The target is the DNA starvation/stationary phase protection protein from Bacteroidota.

Target sequence: MKTTTGIPVHNLENVATLLNVLLADEYVLYTKTKNAHWNVKGSNFYELHIFFKNQYEALDIMVDDIAERIRSIGHFALGSLKNFISVTHMGEENHDFDKSKQIIQTLANDHETIIRIIRNDIIPISEKYKDLGTAGFVNCLLEKHEKMAWMLRAYLS

Starting minibinder sequence: MEEFDEDSEEYQAIKTIFLYGVIMFPPPNIDSDASFDEIMGDEKISEESLLDFVDEIFEKRKVKIDKELFKRVIRYAIRKNREQ

The predicted pose of the binder on its target:
Amino acid sequence: MKTTTGIPVHNLENVATLLNVLLADEYVLYTKTKNAHWNVKGSNFYELHIFFKNQYEALDIMVDDIAERIRSIGHFALGSLKNFISVTHMGEENHDFDKSKQIIQTLANDHETIIRIIRNDIIPISEKYKDLGTAGFVNCLLEKHEKMAWMLRAYLS
Amino acid sequence: MEEFDEDSEEYQAIKTIFLYGVIMFPPPNIDSDASFDEIMGDEKISEESLLDFVDEIFEKRKVKIDKELFKRVIRYAIRKNREQ
Repeated sequence: MKTTTGIPVHNLENVATLLNVLLADEYVLYTKTKNAHWNVKGSNFYELHIFFKNQYEALDIMVDDIAERIRSIGHFALGSLKNFISVTHMGEENHDFDKSKQIIQTLANDHETIIRIIRNDIIPISEKYKDLGTAGFVNCLLEKHEKMAWMLRAYLS
Repeated sequence: MEEFDEDSEEYQAIKTIFLYGVIMFPPPNIDSDASFDEIMGDEKISEESLLDFVDEIFEKRKVKIDKELFKRVIRYAIRKNREQ
């Protein structure tokens, strides 16, 4: 069965499934970045407080964009914390908030995990289903994550 | 016979995790282009094969849902989609 957009209905189900897992990953990363914003302490507090705020604000926009993309292709977005935790690739870590480099390393690793999932899995599968709209959409997210990961890694040198 | 609310958060999460597994590491006896309901309703795929695939999903990623609950939901979905 074809949609009015020219992509078969169950191919859109598979795209929505990929995007819903991405949404969960992004939401957990957003939450972890907010946790870092709230709780970081130490000599670099002020700059890290602002830096983490800027990053979670960018992630908040990305979360909304992903959920609306899922809606635009005809599927419901997952929308509960229980669902996000159930489907995410992201882990939750206990950090000593005095050790900002450990926090930053964890966030950078999470961004890099999302980058690899988008590059190696979501883009090729979207292209297989001829959903170049989704492939282009997530490629924009990929570039934002690459910049955010670079900025996090800059604190680790 | 155990019933599950298909609109519940648990059912939705399990459906998402299962279908994600089919997409990412498709077993040879499952059409990766089939919908969830088509997979569950395909009588050529044994219940045993589908439950073995659940074990594979749990081996390949960390799933934060109880495996026995996951399997019970899959059994329900199979039963629901194979009824006359």

All structures and binding effects described here are computed estimates that only experiments could confirm.

The first mutant carries the replacements Y20F and I23N. Set against the running best, for now the starting design, it is predicted to be a far weaker binder. In the binder's first helix, Tyr20 originally rests on the target's Thr17, Leu18, Val21 and His89 and hydrogen-bonds to that histidine, while Ile23 lies against the target's Asn14, Thr17 and Ile125. The mutant cannot be placed reliably on the target. Phenylalanine lacks tyrosine's hydroxyl, and asparagine brings a polar amide to a largely nonpolar patch, so either could contribute.

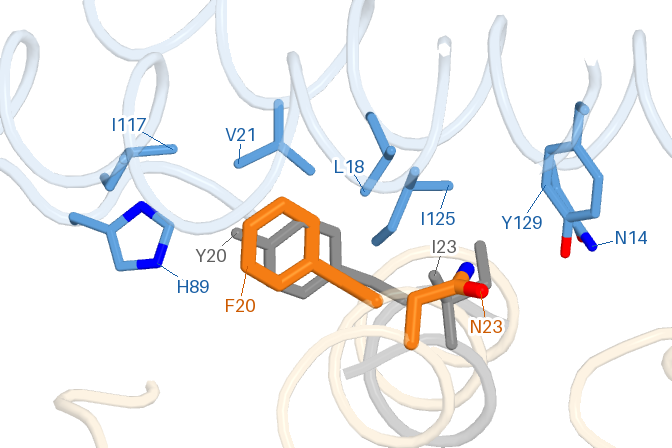
Y20F and I23N near the target's Asn14, Leu18, His89 and Ile125, with old side chains gray, new ones orange and target residues blue. The close-ups each come from a single predicted structure, whose polar contacts are dashed; the text counts only contacts that most of the models share.

Next come I17V, I23A and F36A, and the predicted call is reduced binding. Valine keeps the contact that binder Ile17 makes with the target's Val87, and binder position 36, in the second helix, only grazes the target's Glu13 before or after. The clearest change is at 23, where alanine gives up isoleucine's packing and merely brushes the target's Leu18 and Ile125. A methyl group is probably too small for this site.

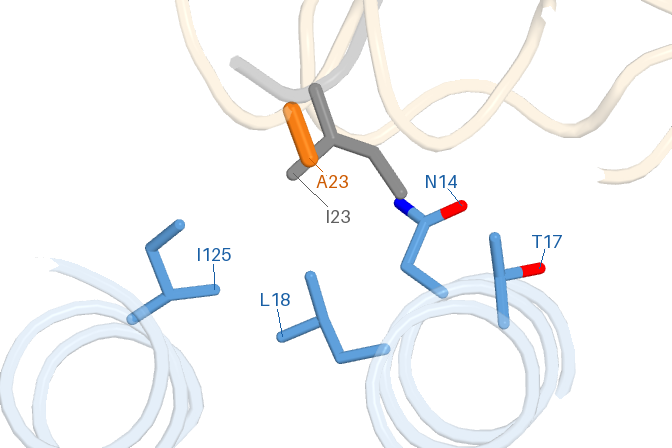
I23A with the target's Asn14, Thr17, Leu18 and Ile125.

Judged against the running best, K15E with I17V and I23A confers diminished predicted binding. Binder Lys15, in the first helix, forms a salt bridge with the target's Glu13, whereas glutamate carries the wrong charge for that and finds no lasting partner. Val17 and Ala23 behave as before, and binder Tyr20 loses its hydrogen bond to the target's His89 in both mutants. The shared replacements may explain both setbacks, though neither is tested alone.

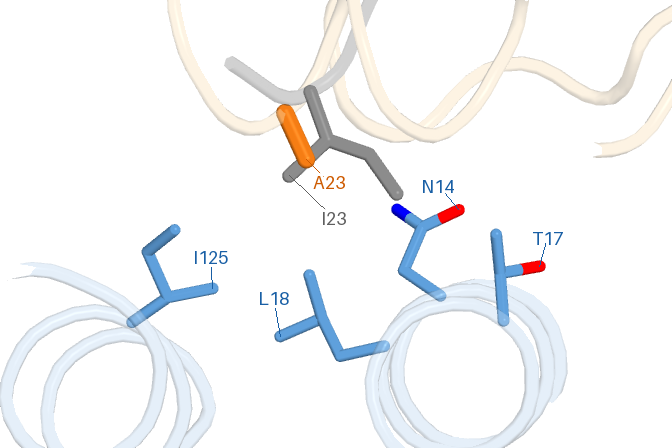
I23A beside the target's Asn14, Thr17, Leu18 and Ile125.

The Y20L, A34L and F36I variant, set against the running best, is a weaker binder in the prediction. Leu20 only skims the target's Thr17, Leu18 and Val21 and no longer reaches its His89. In the binder's loop, Leu34 stays as marginal to the target's His10 as alanine is, while Ile36 gains a backbone hydrogen bond to the target's Glu13. Leucine is hydrophobic, but it seems unable to cover the surface that tyrosine's broad ring does.

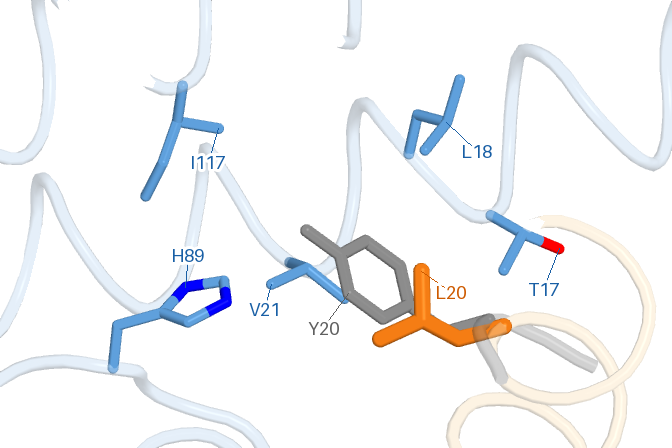
Y20L among the target's Thr17, Leu18, Val21 and His89.

For M24I, A34G and E48K, the predicted call is enhanced binding. Binder Met24, in the first helix, packs against the target's Asp121, and isoleucine keeps that contact while adding the target's Leu18, plausibly a good match for a compact, branched hydrocarbon. Gly34 gains a backbone hydrogen bond to the target's His10, perhaps because glycine lets the loop bend more freely. Position 48, in the binder's third helix, has no lasting target contact with either charge.

Binder Lys15 loses its salt bridge and Tyr20 its hydrogen bond, so neither interaction appears essential. The credit cannot be divided among the replacements, and all three are carried forward in the new running best.

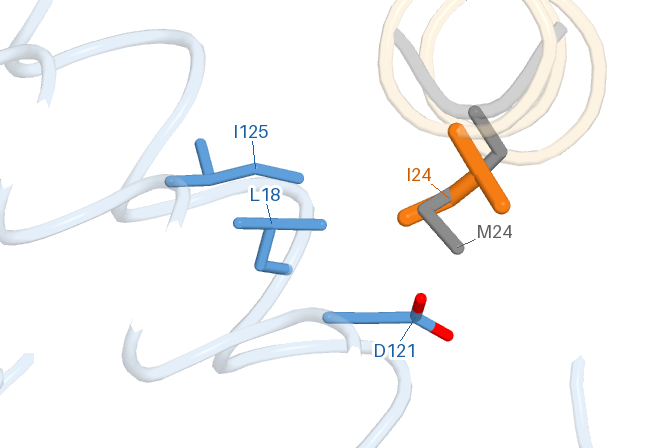
M24I with the target's Leu18, Asp121 and Ile125.

Judged against this new running best, I17M, Y20L and G34H together confer greatly diminished predicted binding. Met17 still meets the target's Val87, but Leu20 keeps only Val21 from tyrosine's footprint on the target, and His34 forfeits glycine's backbone hydrogen bond. Binder Ile24 also slips off the target's Leu18, suggesting that the neighboring hydrophobic contacts depend on one another.

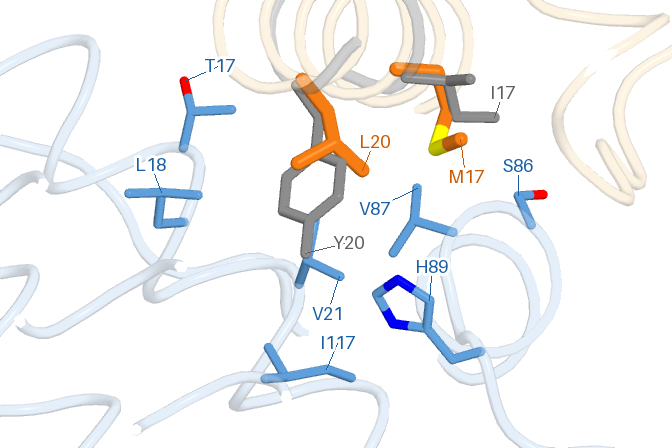
Y20L and I17M near the target's Leu18, Val21, Val87 and His89.

The L19E, Y20E and R61F variant is expected to be a far weaker binder than the running best, and it yields no trustworthy bound arrangement. Before the change, binder Leu19 lies against the target's Glu13 and Thr17, while Arg61, in a binder loop, hydrogen-bonds to the backbone of the target's Val87 and Thr88 and leans on its His89. Phenylalanine's side chain cannot donate those bonds. The glutamates are probably costly too, bringing negative charge near the target's Glu13 and onto the nonpolar surface beneath Tyr20.

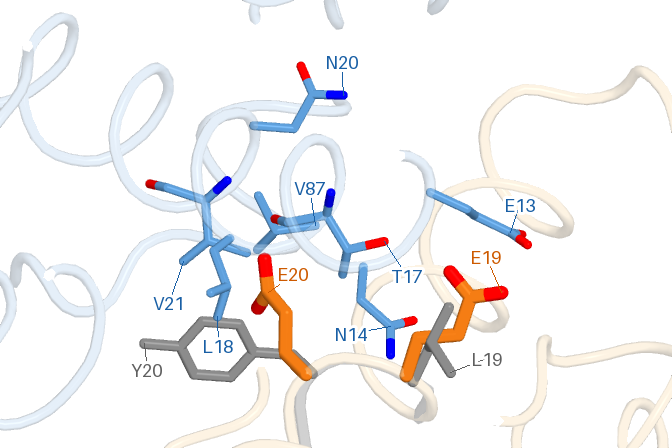
Y20E and L19E, laid onto the earlier design's pose, near the target's Glu13, Thr17, Leu18 and Val21.

With S32N and S35Y, the predicted call is essentially unchanged binding. Both serines sit in a binder loop and make backbone hydrogen bonds, Ser32 to the target's His10 and Asn14, and Ser35 to His10. Asn32 only brushes the target's Asn14 and Lys128, but Tyr35 settles against its His10 and Glu13. New packing may offset the lost bonds, and the running best stays in place.

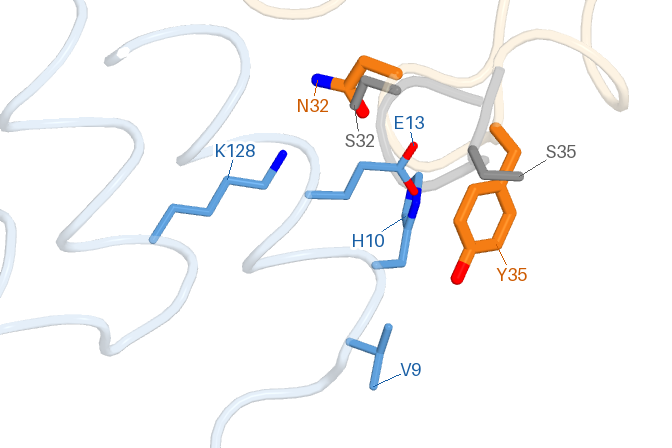
S35Y and S32N with the target's Val9, His10, Glu13 and Lys128.

Judged against the running best, I17Y, Y20L and S35E confer sharply diminished predicted binding. Tyr17 extends isoleucine's contact with the target's Val87 to His89 and hydrogen-bonds to the backbone of Val87 and Thr88. However, Leu20 retains only the target's Leu18, and Glu35 trades a backbone hydrogen bond for a place near the target's like-charged Glu13. Repulsion and the missing ring at 20 plausibly outweigh the gains at 17.

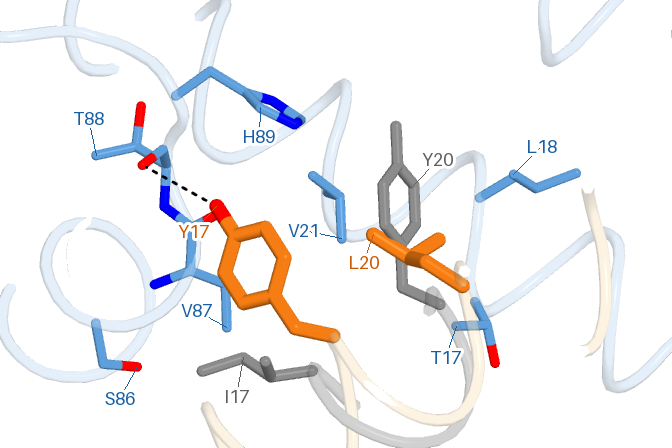
Y20L and I17Y near the target's Leu18, Val21, Val87, Thr88 and His89.

The I23G, I24E and S35N variant, set against the running best, is modelled as a far weaker binder, with no dependable placement on the target. In the running best, the binder's paired isoleucines cover the target's Asn14, Thr17, Leu18, Asp121 and Ile125. Glycine removes a side chain and tends to destabilize helices, while glutamate would face the negatively charged Asp121. These seem likelier causes than the milder loop replacement at 35.

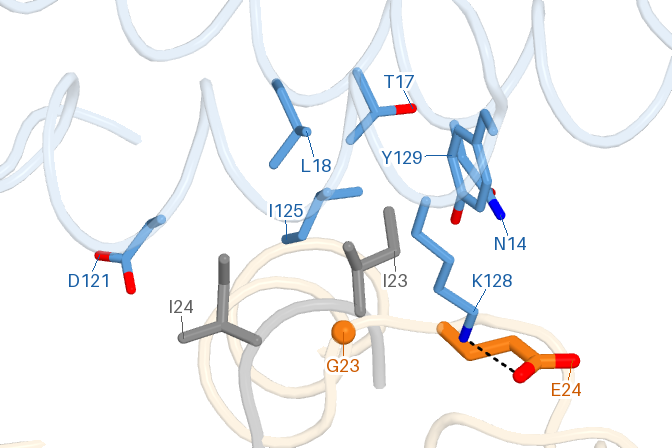
I23G and I24E near the target's Asn14, Leu18, Asp121 and Ile125.

Pairing S35Q with R61D draws a predicted call of reduced binding. Gln35 exchanges serine's backbone bond for packing on the target's His10 and Glu13 and a hydrogen bond to Glu13, although binder Asp33 and Gly34 lose their bonds to His10. Asp61 barely reaches the target's His89 and drops arginine's bonds to the target backbone. A short acidic side chain is probably a poor substitute for a long hydrogen-bond donor.

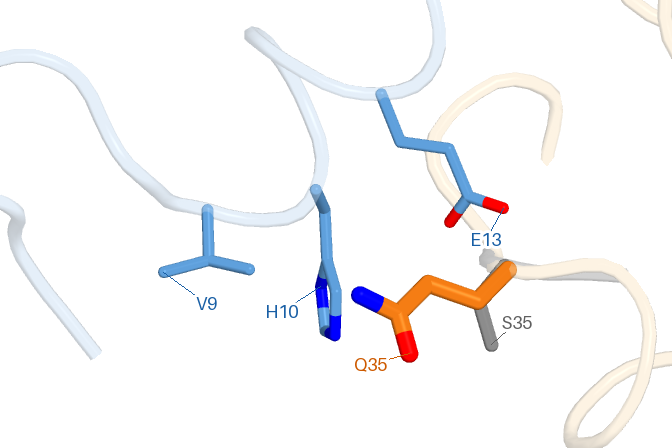
S35Q beside the target's Val9, His10 and Glu13.

Judged against the running best, Y20H with R61M confers diminished predicted binding. Histidine's smaller, more polar ring holds only the target's Val21, and Met61 makes no persistent target contact. Neither aromatic character at 20 nor length at 61 seems sufficient, although their effects cannot be separated here.

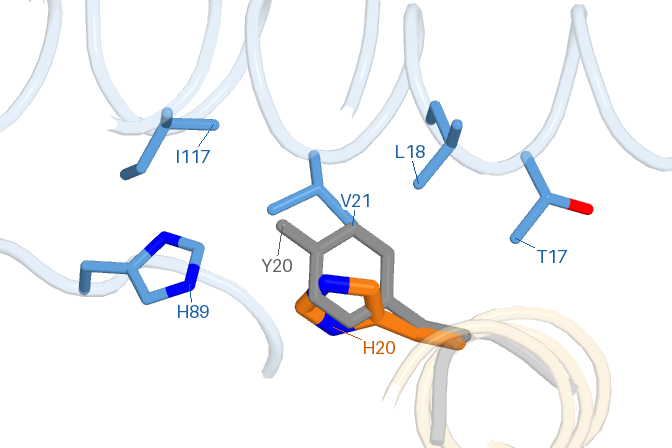
Y20H among the target's Thr17, Leu18, Val21 and His89.

The T16I and K64Y variant, set against the running best, is predicted to be a stronger binder. In the binder's first helix, Ile16 keeps threonine's contact with the target's Val87 and adds its Leu78, a nonpolar pair likely to prefer hydrocarbon to a hydroxyl. In the loop, Tyr64 preserves lysine's packing on the target's Ile85 and hydrogen bond to the backbone of its Met90, and also covers its Thr88.

Each replacement thus widens an existing contact, and either or both may account for the gain, which comes despite binder Gly34 losing its bond to the target's His10. Both are carried forward in the new running best.

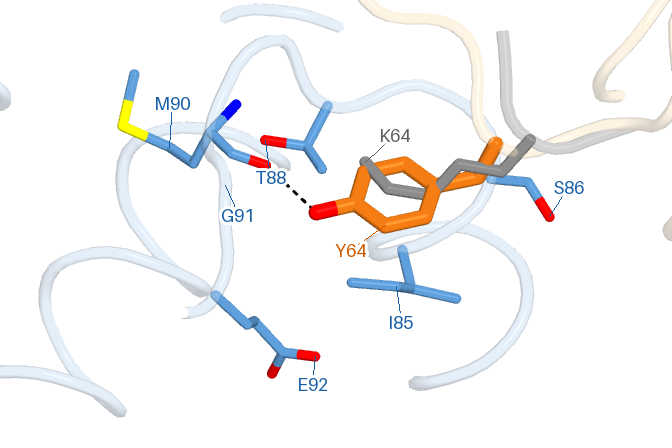
K64Y with the target's Ile85, Thr88 and Met90.

For I24A and Y64I, the predicted call is reduced binding. Ala24 still touches the target's Asp121 but falls short of its Leu18. Ile64 lies on the target's Ile85 and Ser86, giving up Thr88 and the hydrogen bond to Met90's backbone. Binder Tyr20 gains contact with the target's Asp121, apparently too little to make up for the shorter reach of both side chains.

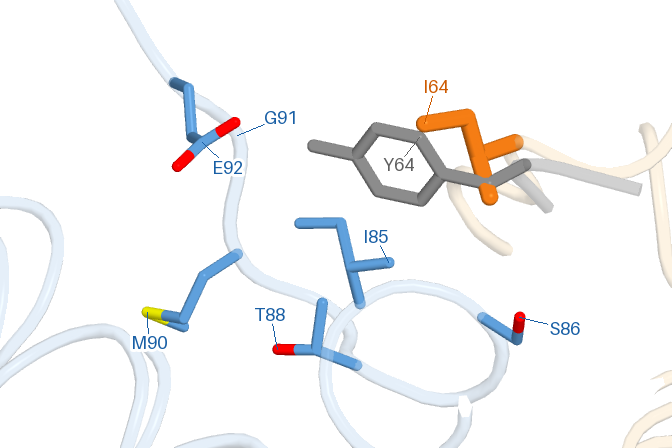
Y64I beside the target's Ile85, Ser86, Thr88 and Met90.

Judged against the running best, I23L with K62Q confers diminished predicted binding. Binder loop position 62 only grazes the target's Thr88 and His89 with either residue. Leu23 keeps the target's Asn14, Thr17 and Leu18 but misses its Ile125, and binder Ile24 loses its hold on Leu18. Since leucine and isoleucine are isomers, this suggests that branching matters as well as size, though a charge effect at 62 remains possible.

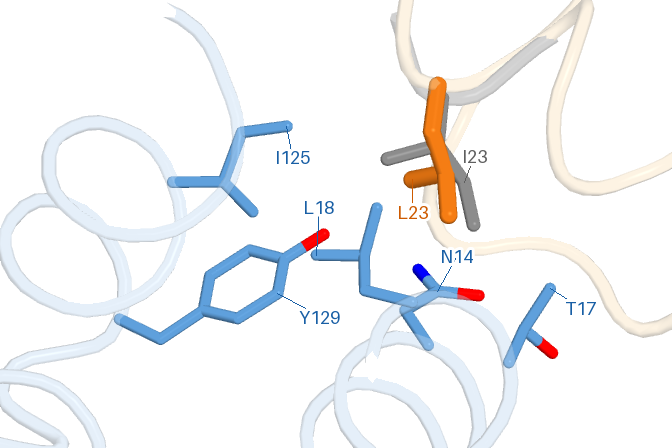
I23L with the target's Asn14, Thr17, Leu18 and Ile125.

The A13I and G34L variant, set against the running best, is computed to be a far weaker binder. Binder Ala13, in the first helix, lightly touches the target's Asn83, Ser86 and Val87, and isoleucine packs against all of them plus Leu78. Leu34 brushes the target's His10 and Asn14, where glycine has no lasting contact.

These local gains do not explain the outcome. Elsewhere, however, binder Glu9 loses its hydrogen bond to the target's Ser80, binder Ile16 leaves Val87, and binder Arg61 loses its bond to Thr88's backbone. Extra bulk at 13 may displace the helix, or leucine may strain the loop.

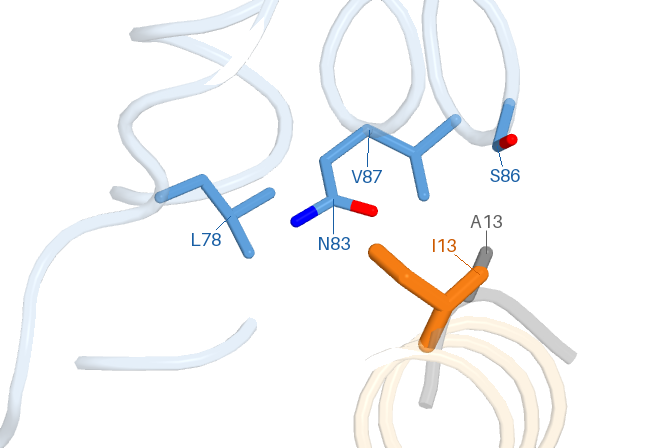
A13I among the target's Leu78, Asn83, Ser86 and Val87.

With I17A and I23K, the predicted call is greatly reduced binding. Ala17 keeps only a faint contact with the target's Val87. Lys23 packs against and hydrogen-bonds to the target's Asn14 but abandons its Thr17, Leu18 and Ile125, and binder Ile16 and Ile24 lose contacts too. A new polar bond seems poor compensation for so much hydrophobic packing.

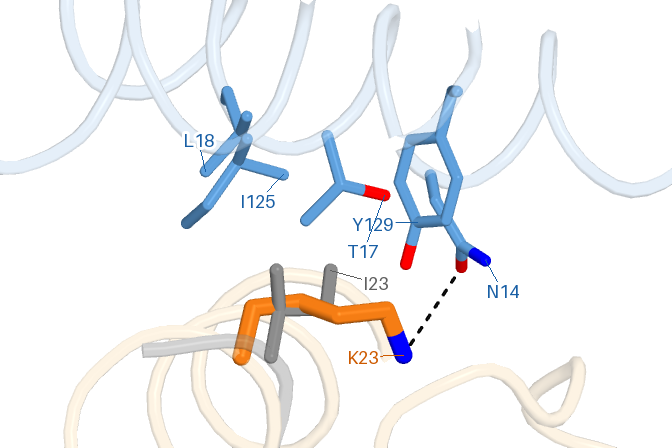
I23K near the target's Asn14, Thr17, Leu18 and Ile125.

The best design overall carries T16I, M24I, A34G, E48K and K64Y. It is predicted to bind far better than the starting design, with a confidently modelled interface.

Final sequence: MEEFDEDSEEYQAIKIIFLYGVIIFPPPNIDSDGSFDEIMGDEKISEKSLLDFVDEIFEKRKVYIDKELFKRVIRYAIRKNREQ

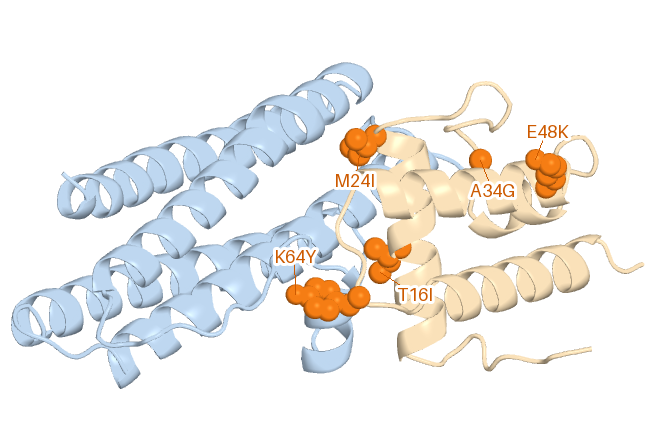
The final complex, with the target pale blue, the binder pale orange and side chains that differ from the start as orange spheres.

For this target, the predictions favor a largely hydrophobic face on the binder's first helix. Tyr20 spreads a broad ring over the target's Leu18, Val21 and His89. Branched isoleucines at 23 and 24 cover the target's Leu18 and Ile125 and neighboring residues, while those at 16 and 17 meet its Val87, with Ile16 also reaching Leu78.

Around that core, the predictions favor long side chains that both pack and donate hydrogen bonds to the target's backbone: Arg61 at Val87 and Thr88, and Tyr64 at Met90. Binder Glu9 bonds to the target's Ser80, binder Ile65 rests on its Ser86, and the backbone of binder Ser32 and Asp33 holds its Asn14 and His10.

The predictions disfavor small, polar or charged residues at 23 and 24, giving up Tyr20 or Arg61, and acidic side chains near the target's Glu13 or Asp121. Added bulk at 13 or 34 also calls for caution. Because every mutant combines replacements, these preferences are inferences, but the recurring theme is to extend packing while preserving the contacts next door.